Substitutions in an antibody Fv against a PemK/MazF family toxin

The binder covered a largely acidic surface made up of a helix, the loop leading into it and a neighbouring strand. This surface belonged to a PemK/MazF family toxin from a type II toxin-antitoxin system of Bacillaceae. All structures and effects came from computation, and none was measured experimentally.

Target sequence: MIKEKMTESMITSVLGTKRSCKRFMSPDKRVKLARDRANADQGEFFFAKAKMSNGDVIPRPVFIIGKNEDSNDTEDVIVCSCTKSPARTLYDVEVQLKKKTSVRTNKIYTIHRDQMVFKINHNLPDEVIDSIIEKATQSVQKDPR

Starting Fv: VH: QVQLQESGPGLVKPSETLSLTCTVSGFSVSSYTLHWVRQAPGKGLEWLGVITYKGNTYYNTPFTSRLTISVDTSKNQFSLKLSSVTAADTAVYYCARSSPKNSDHWGQGTLVTVSS VL: EIVLTQSPDFQSVTPKEKVTITCRASQSVLRFLHWYQQKPDQSPKLLIKHASTLESGIPSRFSGSGSGTDFTLTINSLEAEDAATYYCQQYYTYPLTFGQGTKLEIK

Binder residues are marked VH or VL and numbered sequentially along each chain, not by an antibody scheme. Unmarked residues belong to the target. Each trial was made from the best design up to that point, called the parent.

1. The first trial put serine in place of VH Thr33 and alanine in place of VL Tyr91. The threonine had hydrogen-bonded to Asp126 and rested against it, while the tyrosine lay against Glu127 and Val128. Predicted binding was stronger, and the variant became the parent. Serine kept the hydrogen bond, whereas alanine hardly reached the target. VL Phe32 gained contact with Glu127 and Ser131, and VH Lys54 bonded to the Gln42 backbone, although contacts with Glu94, Gln96 and Glu134 lapsed. Smaller side chains may have let the Fv settle better against the helix.

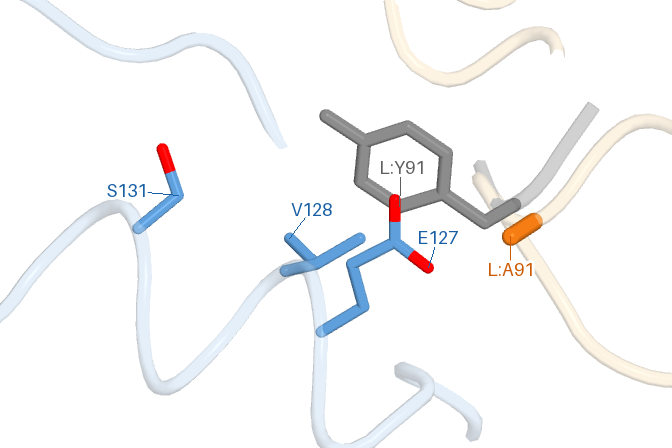
Alanine in place of VL Tyr91 near Glu127, Val128 and Ser131, with the old side chain gray, the new one orange and target residues blue. Here and below, any dashes link polar atoms that lie close in one sampled model; a bond that most other predictions lack is treated as absent in the text.

2. Aspartate went in place of VH Ser33, which had hydrogen-bonded to Asp126, and threonine in place of VH Lys54, which had bonded to the Gln42 backbone. The pair was predicted to weaken binding greatly, and the parent stayed. The variant could not be placed reliably on the target. Adding a negative charge beside Asp126 while removing a positive one probably suited this acidic surface poorly.

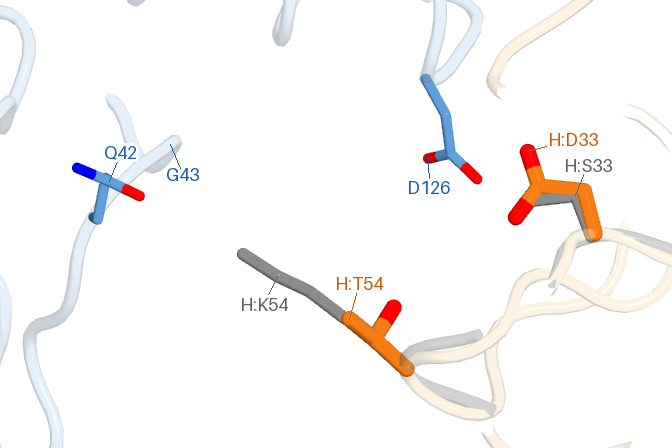
Threonine in place of VH Lys54 and aspartate in place of VH Ser33, overlaid on the parent's pose with Gln42, Gly43 and Asp126.

3. This trial put tyrosine in place of VL Phe32 and lysine in place of VL Tyr94. VL Phe32 had touched Glu127, Val128 and Ser131, and VL Tyr94 had lain along Asn123, Leu124 and Pro125, bonding to Asn123 through its backbone. Predicted binding was weaker, so neither was kept. The new tyrosine added a hydrogen bond to Ser131, but the lysine missed Leu124, suggesting that a slender chain covered the loop less well than a ring.

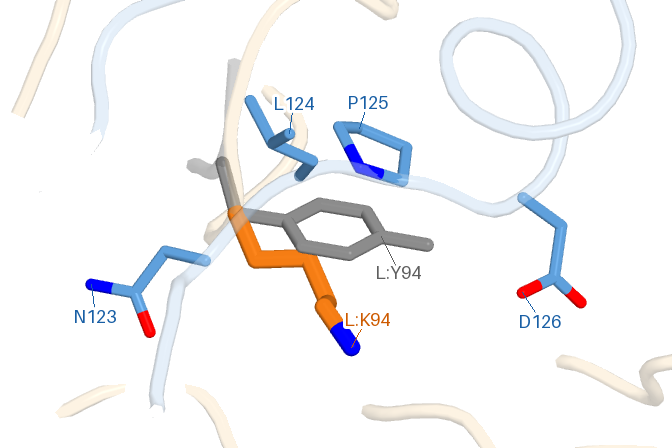
Lysine in place of VL Tyr94, beside Asn123, Leu124, Pro125 and Asp126.

4. Aspartate was tried in place of VH Tyr58, valine in place of VH Ser98 and glutamine in place of VL Leu30. The tyrosine had grazed His122 and Asn123, the leucine had grazed Glu94, and the serine had no consistent partner. Predicted binding was much stronger, and all three were carried forward. Aspartate hydrogen-bonded to Asn123 and glutamine to the Glu94 backbone, while valine only brushed the helix. The VH Thr57 backbone gained a bond to Asn123 as VL Tyr94 lost one, and VH Lys54 formed a salt bridge with Asp41. Turning marginal contacts into hydrogen bonds likely helped, though no substitution was tested alone.

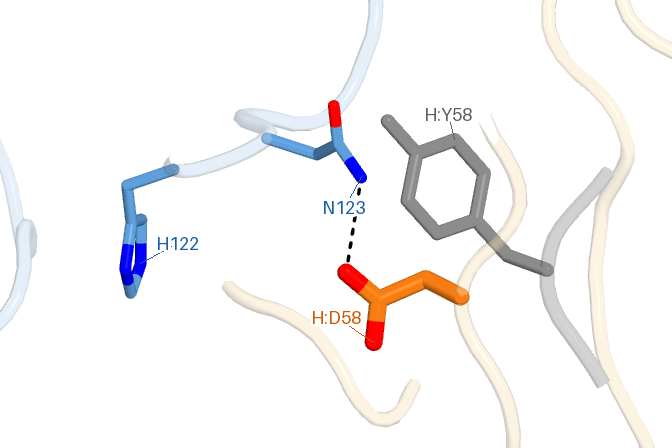
Aspartate in place of VH Tyr58, beside His122 and Asn123.

5. The substitutions were glycine in place of VH Lys54, lysine in place of VL Gln30 and aspartate in place of VL Thr93. VH Lys54 had engaged Asp41, Gln42 and Glu44, the glutamine had bonded to the Glu94 backbone, and the threonine had brushed Gln96 and Pro125. Together they were predicted to weaken binding sharply and were dropped. No dependable model of the complex emerged, so blaming the removal of polar anchors remained an inference.

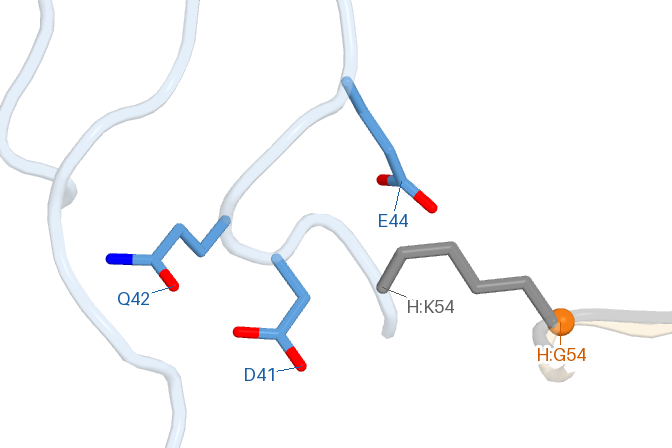
Glycine in place of VH Lys54, overlaid on the parent's pose with Asp41, Gln42 and Glu44.

6. Arginine went in place of VL Thr93, at the edge of Gln96 and Pro125, and isoleucine in place of VL Tyr94, which had covered Asn123 through Pro125. Predicted binding was much weaker, leaving the parent unchanged. Arginine reached Gln96, but isoleucine missed Leu124. VH Thr57 and VH Asp58 both lost their bonds to Asn123, so the changes in VL may have disturbed how VH held the same loop.

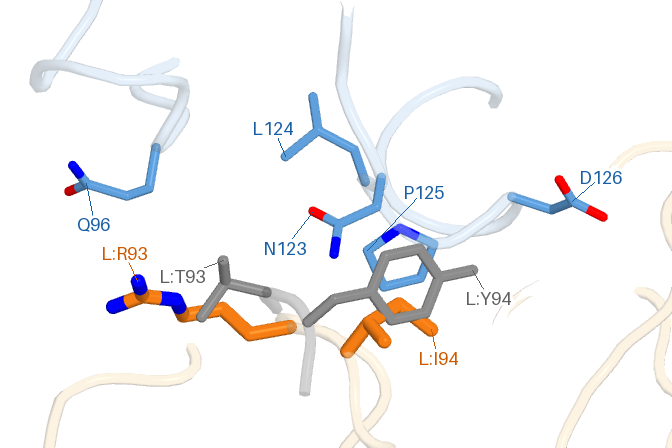
Isoleucine in place of VL Tyr94 and arginine in place of VL Thr93, with Gln96 and Asn123 through Asp126.

7. This variant had arginine in place of VH Pro100, tryptophan in place of VL Thr93 and methionine in place of VL Tyr94. The proline had sat against Asp126, Glu127 and Asp130, the threonine had skimmed Gln96 and Pro125, and the tyrosine had covered the Asn123 loop. The set was predicted to weaken binding and was not kept. Tryptophan met Gln96, but arginine found no lasting partner and methionine missed Leu124. Lost packing on the helix and loop probably outweighed the gain.

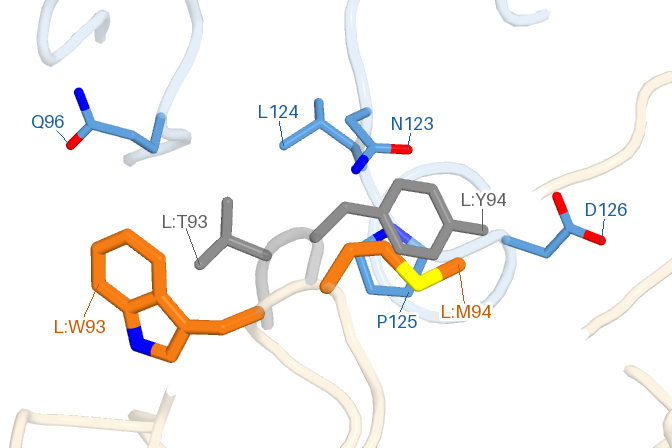
Methionine in place of VL Tyr94 and tryptophan in place of VL Thr93, with Gln96 and Asn123 through Asp126.

8. Asparagine was put in place of VH Tyr53, phenylalanine in place of VL Ala91 and isoleucine in place of VL Thr93. The alanine had rested on Glu127, while the tyrosine had only grazed Gln42 and Asp126, and the threonine Gln96 and Pro125. The parent stayed, as predicted binding was much weaker. Phenylalanine still touched Glu127 and isoleucine reached Gln96, but asparagine had no stable contact. VL Phe32 left Glu127 and VH Thr57 lost its bond to Asn123. Restoring a ring at VL position 91 may have crowded the helix, consistent with trial 1.

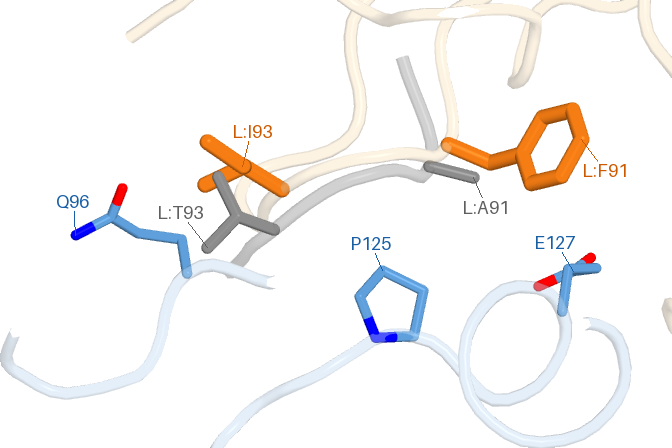
Phenylalanine in place of VL Ala91 and isoleucine in place of VL Thr93, with Gln96, Pro125 and Glu127.

9. Serine went in place of VH Asn56, asparagine in place of VH Asp104 and phenylalanine in place of VL Tyr92. VH Asn56 had brushed Asn123, VH Asp104 had no regular contact, and the tyrosine had bonded to the Glu94 backbone while lying on Val95 and Gln96. The combination was predicted to strengthen binding and became the parent. Phenylalanine kept only Val95, the new VH residues added no contacts, and VH Lys54 moved its salt bridge from Asp41 to Glu44. These contacts did not explain the gain, though shedding a negative charge may have eased repulsion from the acidic surface.

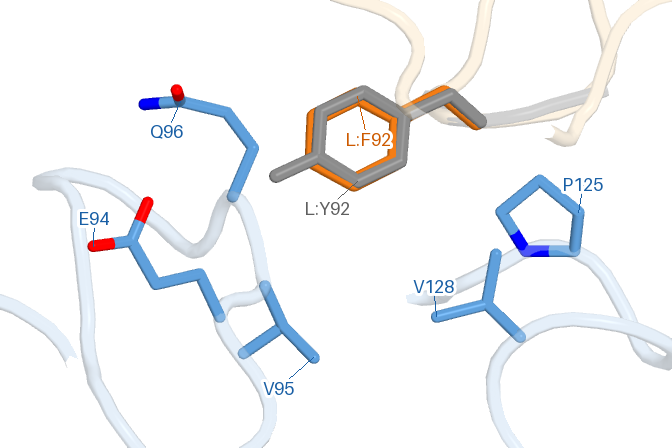
Phenylalanine in place of VL Tyr92, with Glu94, Val95, Gln96, Pro125 and Val128.

10. The trial put lysine in place of VH Pro100, arginine in place of VL Gln30 and tryptophan in place of VL Leu96. The old residues had contacted Glu127, the Glu94 backbone and Pro125, respectively. Predicted binding was weaker, and the set was dropped. Lysine lay against Glu127 and Asp130 and arginine formed a salt bridge with Glu94, but tryptophan scarcely met Pro125 and VH Thr57 lost its bond to Asn123. Complementary charge apparently did not make up for a poorer fit on the loop.

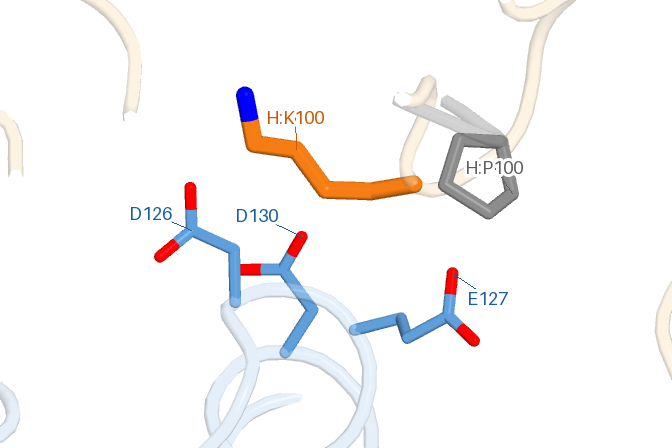
Lysine in place of VH Pro100, near Asp126, Glu127 and Asp130.

11. Isoleucine was tried in place of VH Lys54 and glycine in place of VL Gln30. The lysine had held Glu44 and the Gln42 backbone, and the glutamine the Glu94 backbone. Predicted binding was far weaker, and neither was kept. The Fv adopted a different pose, with isoleucine against the target's Glu94, Val95, Gln96 and Lys100, and glycine without a partner. The removed polar contacts had probably helped to orient it.

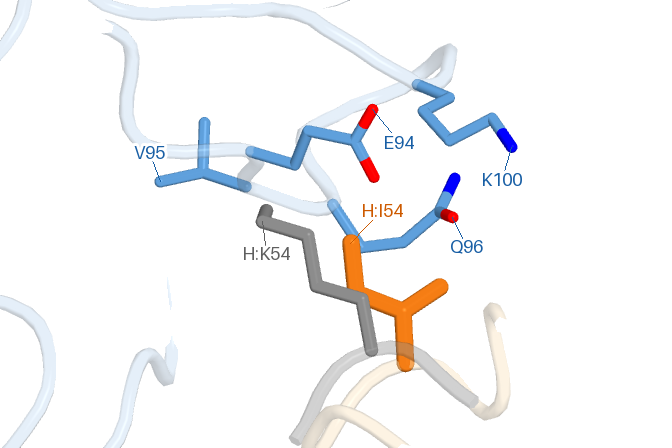
Isoleucine in place of VH Lys54, with the parent overlaid on the variant's pose near the target's Glu94, Val95, Gln96 and Lys100.

12. This variant carried threonine in place of VH Lys54, arginine in place of VH Asp58 and serine in place of VL Ala91. The lysine had engaged Gln42 and Glu44, the aspartate Asn123 and the alanine Glu127. It was predicted to bind much more weakly and was set aside. Arginine bonded to Asn123 and the His122 backbone, and serine to Glu127. However, threonine made no lasting contact, and VH Tyr53, VH Thr57 and VL Phe92 lost their holds on Asp126, Asn123 and Val95. The new hydrogen bonds seemingly could not repay those losses.

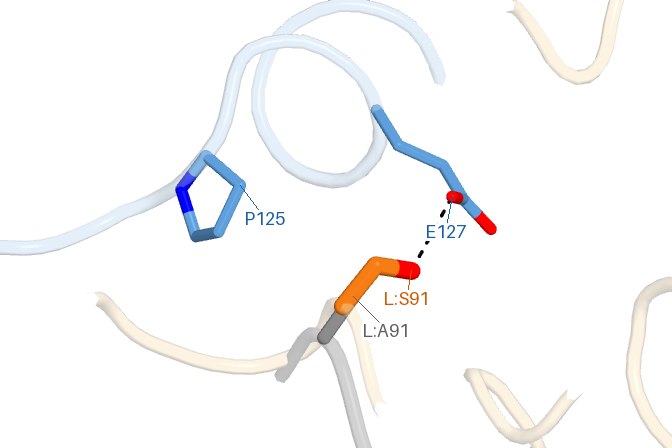
Serine in place of VL Ala91, beside Pro125 and Glu127.

13. Threonine in place of VH Lys54 and arginine in place of VH Asp58 were next combined with valine in place of VL Tyr94. The lysine had held Gln42 and Glu44, and the other two the Asn123 loop. Again predicted binding was much weaker, and the parent stood. Arginine bonded to Asn123, but threonine had no partner, valine missed Leu124 and the VH Thr57 bond disappeared. The VH pair shared with trial 12 was a plausible cause, although valine may have contributed.

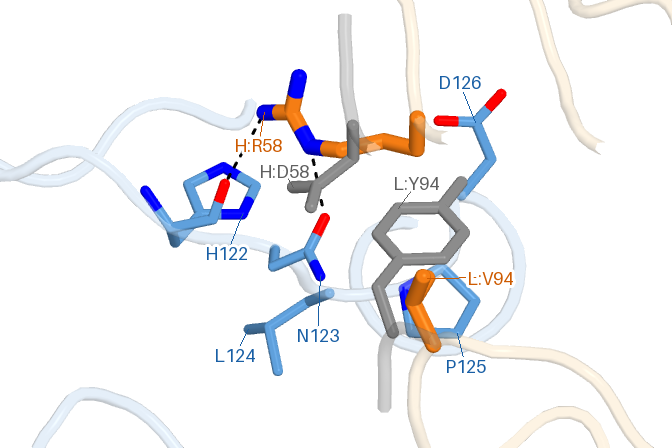
Valine in place of VL Tyr94 and arginine in place of VH Asp58, with His122 through Asp126.

14. Asparagine went in place of both VH Lys54 and VH Lys101, and tyrosine in place of VL His50. VH Lys54 had held Gln42 and Glu44, VH Lys101 had brushed Asp130, and the histidine had hydrogen-bonded to Glu127. These substitutions were predicted to weaken binding and were not kept. VH Asn101 bonded to Asp130 and the tyrosine to the Glu127 backbone, but VH Asn54 found no partner and VH Tyr53 left Asp126. Losing the salt bridge likely cost more than the helix contacts returned.

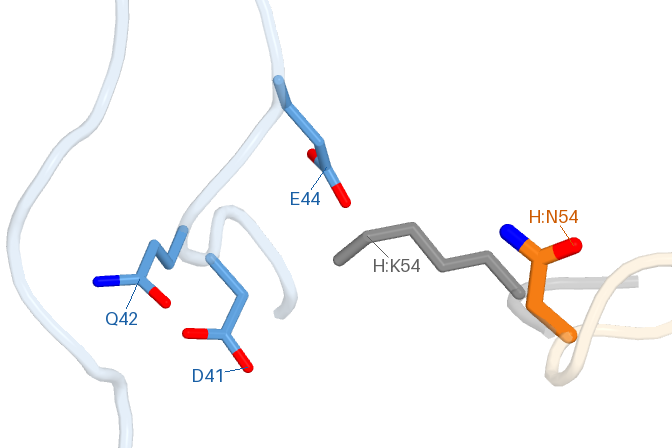
Asparagine in place of VH Lys54, near Asp41, Gln42 and Glu44.

15. The trial put asparagine in place of VH Ser56, lysine in place of VH Pro100 and glutamine in place of VL Tyr94. The serine had grazed Asn123, the proline had rested on Glu127, and the tyrosine had spanned Asn123 through Pro125. Predicted binding was far weaker, so the parent remained. Lysine formed a salt bridge with Glu134 and glutamine made a backbone bond to Asn123, while asparagine had no regular contact. Packing on Leu124 and the VH Thr57 bond were lost, again suggesting a looser hold on the loop.

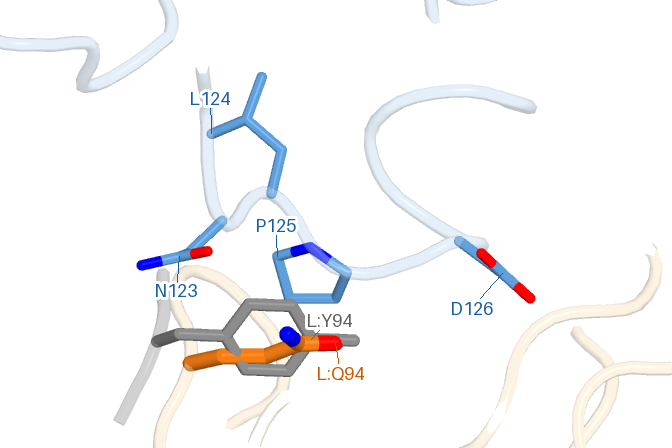
Glutamine in place of VL Tyr94, beside Asn123, Leu124, Pro125 and Asp126.

16. Methionine was tried in place of VH Ser56, arginine in place of VL Phe92 and aspartate in place of VL Tyr94. The serine had skimmed Asn123, while the rings had covered Val95 and the Asn123 loop, respectively. The set was predicted to weaken binding greatly and was discarded. Its placement on the target was uncertain, but charged side chains were probably poor partners for nonpolar Val95, Leu124 and Pro125.

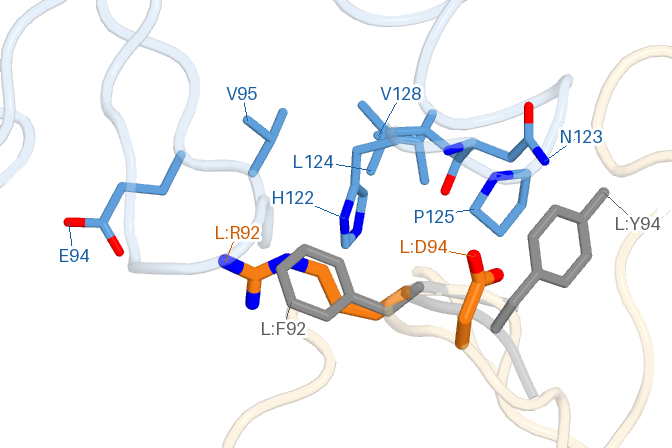
Aspartate in place of VL Tyr94 and arginine in place of VL Phe92, overlaid on the parent's pose with Glu94, Val95, His122 through Pro125, and Val128.

17. Arginine went in place of VH Asp58, aspartate in place of VH Lys101 and glycine in place of VL Gln30. VH Asp58 had bonded to Asn123 and the glutamine to the Glu94 backbone, while the lysine had brushed Asp130. Predicted binding was much weaker, and the parent was retained. Arginine bonded to His122 and Asn123, but the other new residues made no lasting contact. The Glu44 salt bridge and the VH Thr57 bond also disappeared. The long arginine may have shifted the Fv on the loop, and the new aspartate may have been repelled by Asp130.

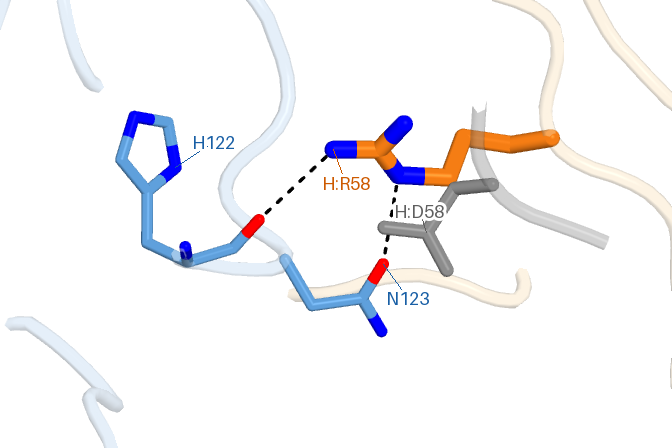
Arginine in place of VH Asp58, beside His122 and Asn123.

The best design came from trial 9 and carried the substitutions of trials 1, 4 and 9. These gave it VH Ser33, VH Ser56, VH Asp58, VH Val98, VH Asn104, VL Gln30, VL Ala91 and VL Phe92. Its predicted binding was much stronger than that of the starting Fv, and its interface was modelled with confidence.

Final Fv: VH: QVQLQESGPGLVKPSETLSLTCTVSGFSVSSYSLHWVRQAPGKGLEWLGVITYKGSTDYNTPFTSRLTISVDTSKNQFSLKLSSVTAADTAVYYCARVSPKNSNHWGQGTLVTVSS VL: EIVLTQSPDFQSVTPKEKVTITCRASQSVQRFLHWYQQKPDQSPKLLIKHASTLESGIPSRFSGSGSGTDFTLTINSLEAEDAATYYCQQAFTYPLTFGQGTKLEIK

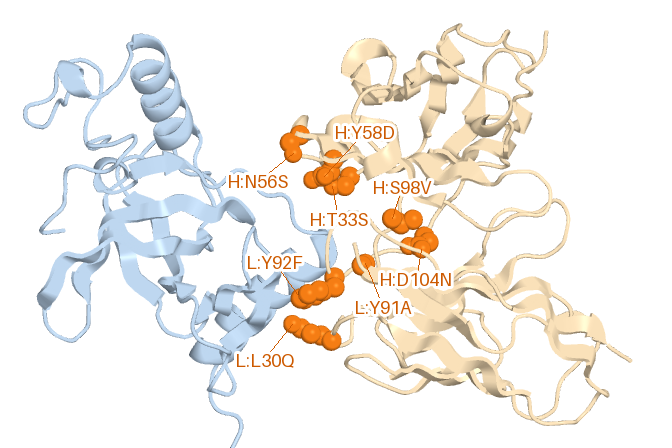
The whole final complex, with the target pale blue, the binder pale orange and side chains that differ from the start as orange spheres.

Because substitutions always came in groups, the preferences at single positions were inferred. On the Asn123 to Pro125 loop, the predictions favored the aromatic ring of VL Tyr94, the aliphatic VL Leu96, and hydrogen bonds from the short VH Asp58 and the VH Thr57 backbone. On the helix, they favored small residues at VH 33 and VL 91, ring packing from VH Tyr53, VH Pro100 and VL Phe32, and hydrogen bonds to Glu127 from VL His34 and VL His50. At the edges, they favored the positive VH Lys54 near Asp41 and Glu44, the polar VL Gln30 at the Glu94 backbone, and the aromatic VL Phe92 on Val95.

The predictions went against every variant that replaced VH Lys54, VH Pro100 or VL Tyr94, put arginine at VH 58, or added aspartate beside the acidic helix. New salt bridges and hydrogen bonds did not rescue predicted binding in variants that gave up the packing on Leu124 or the VH Thr57 bond to Asn123.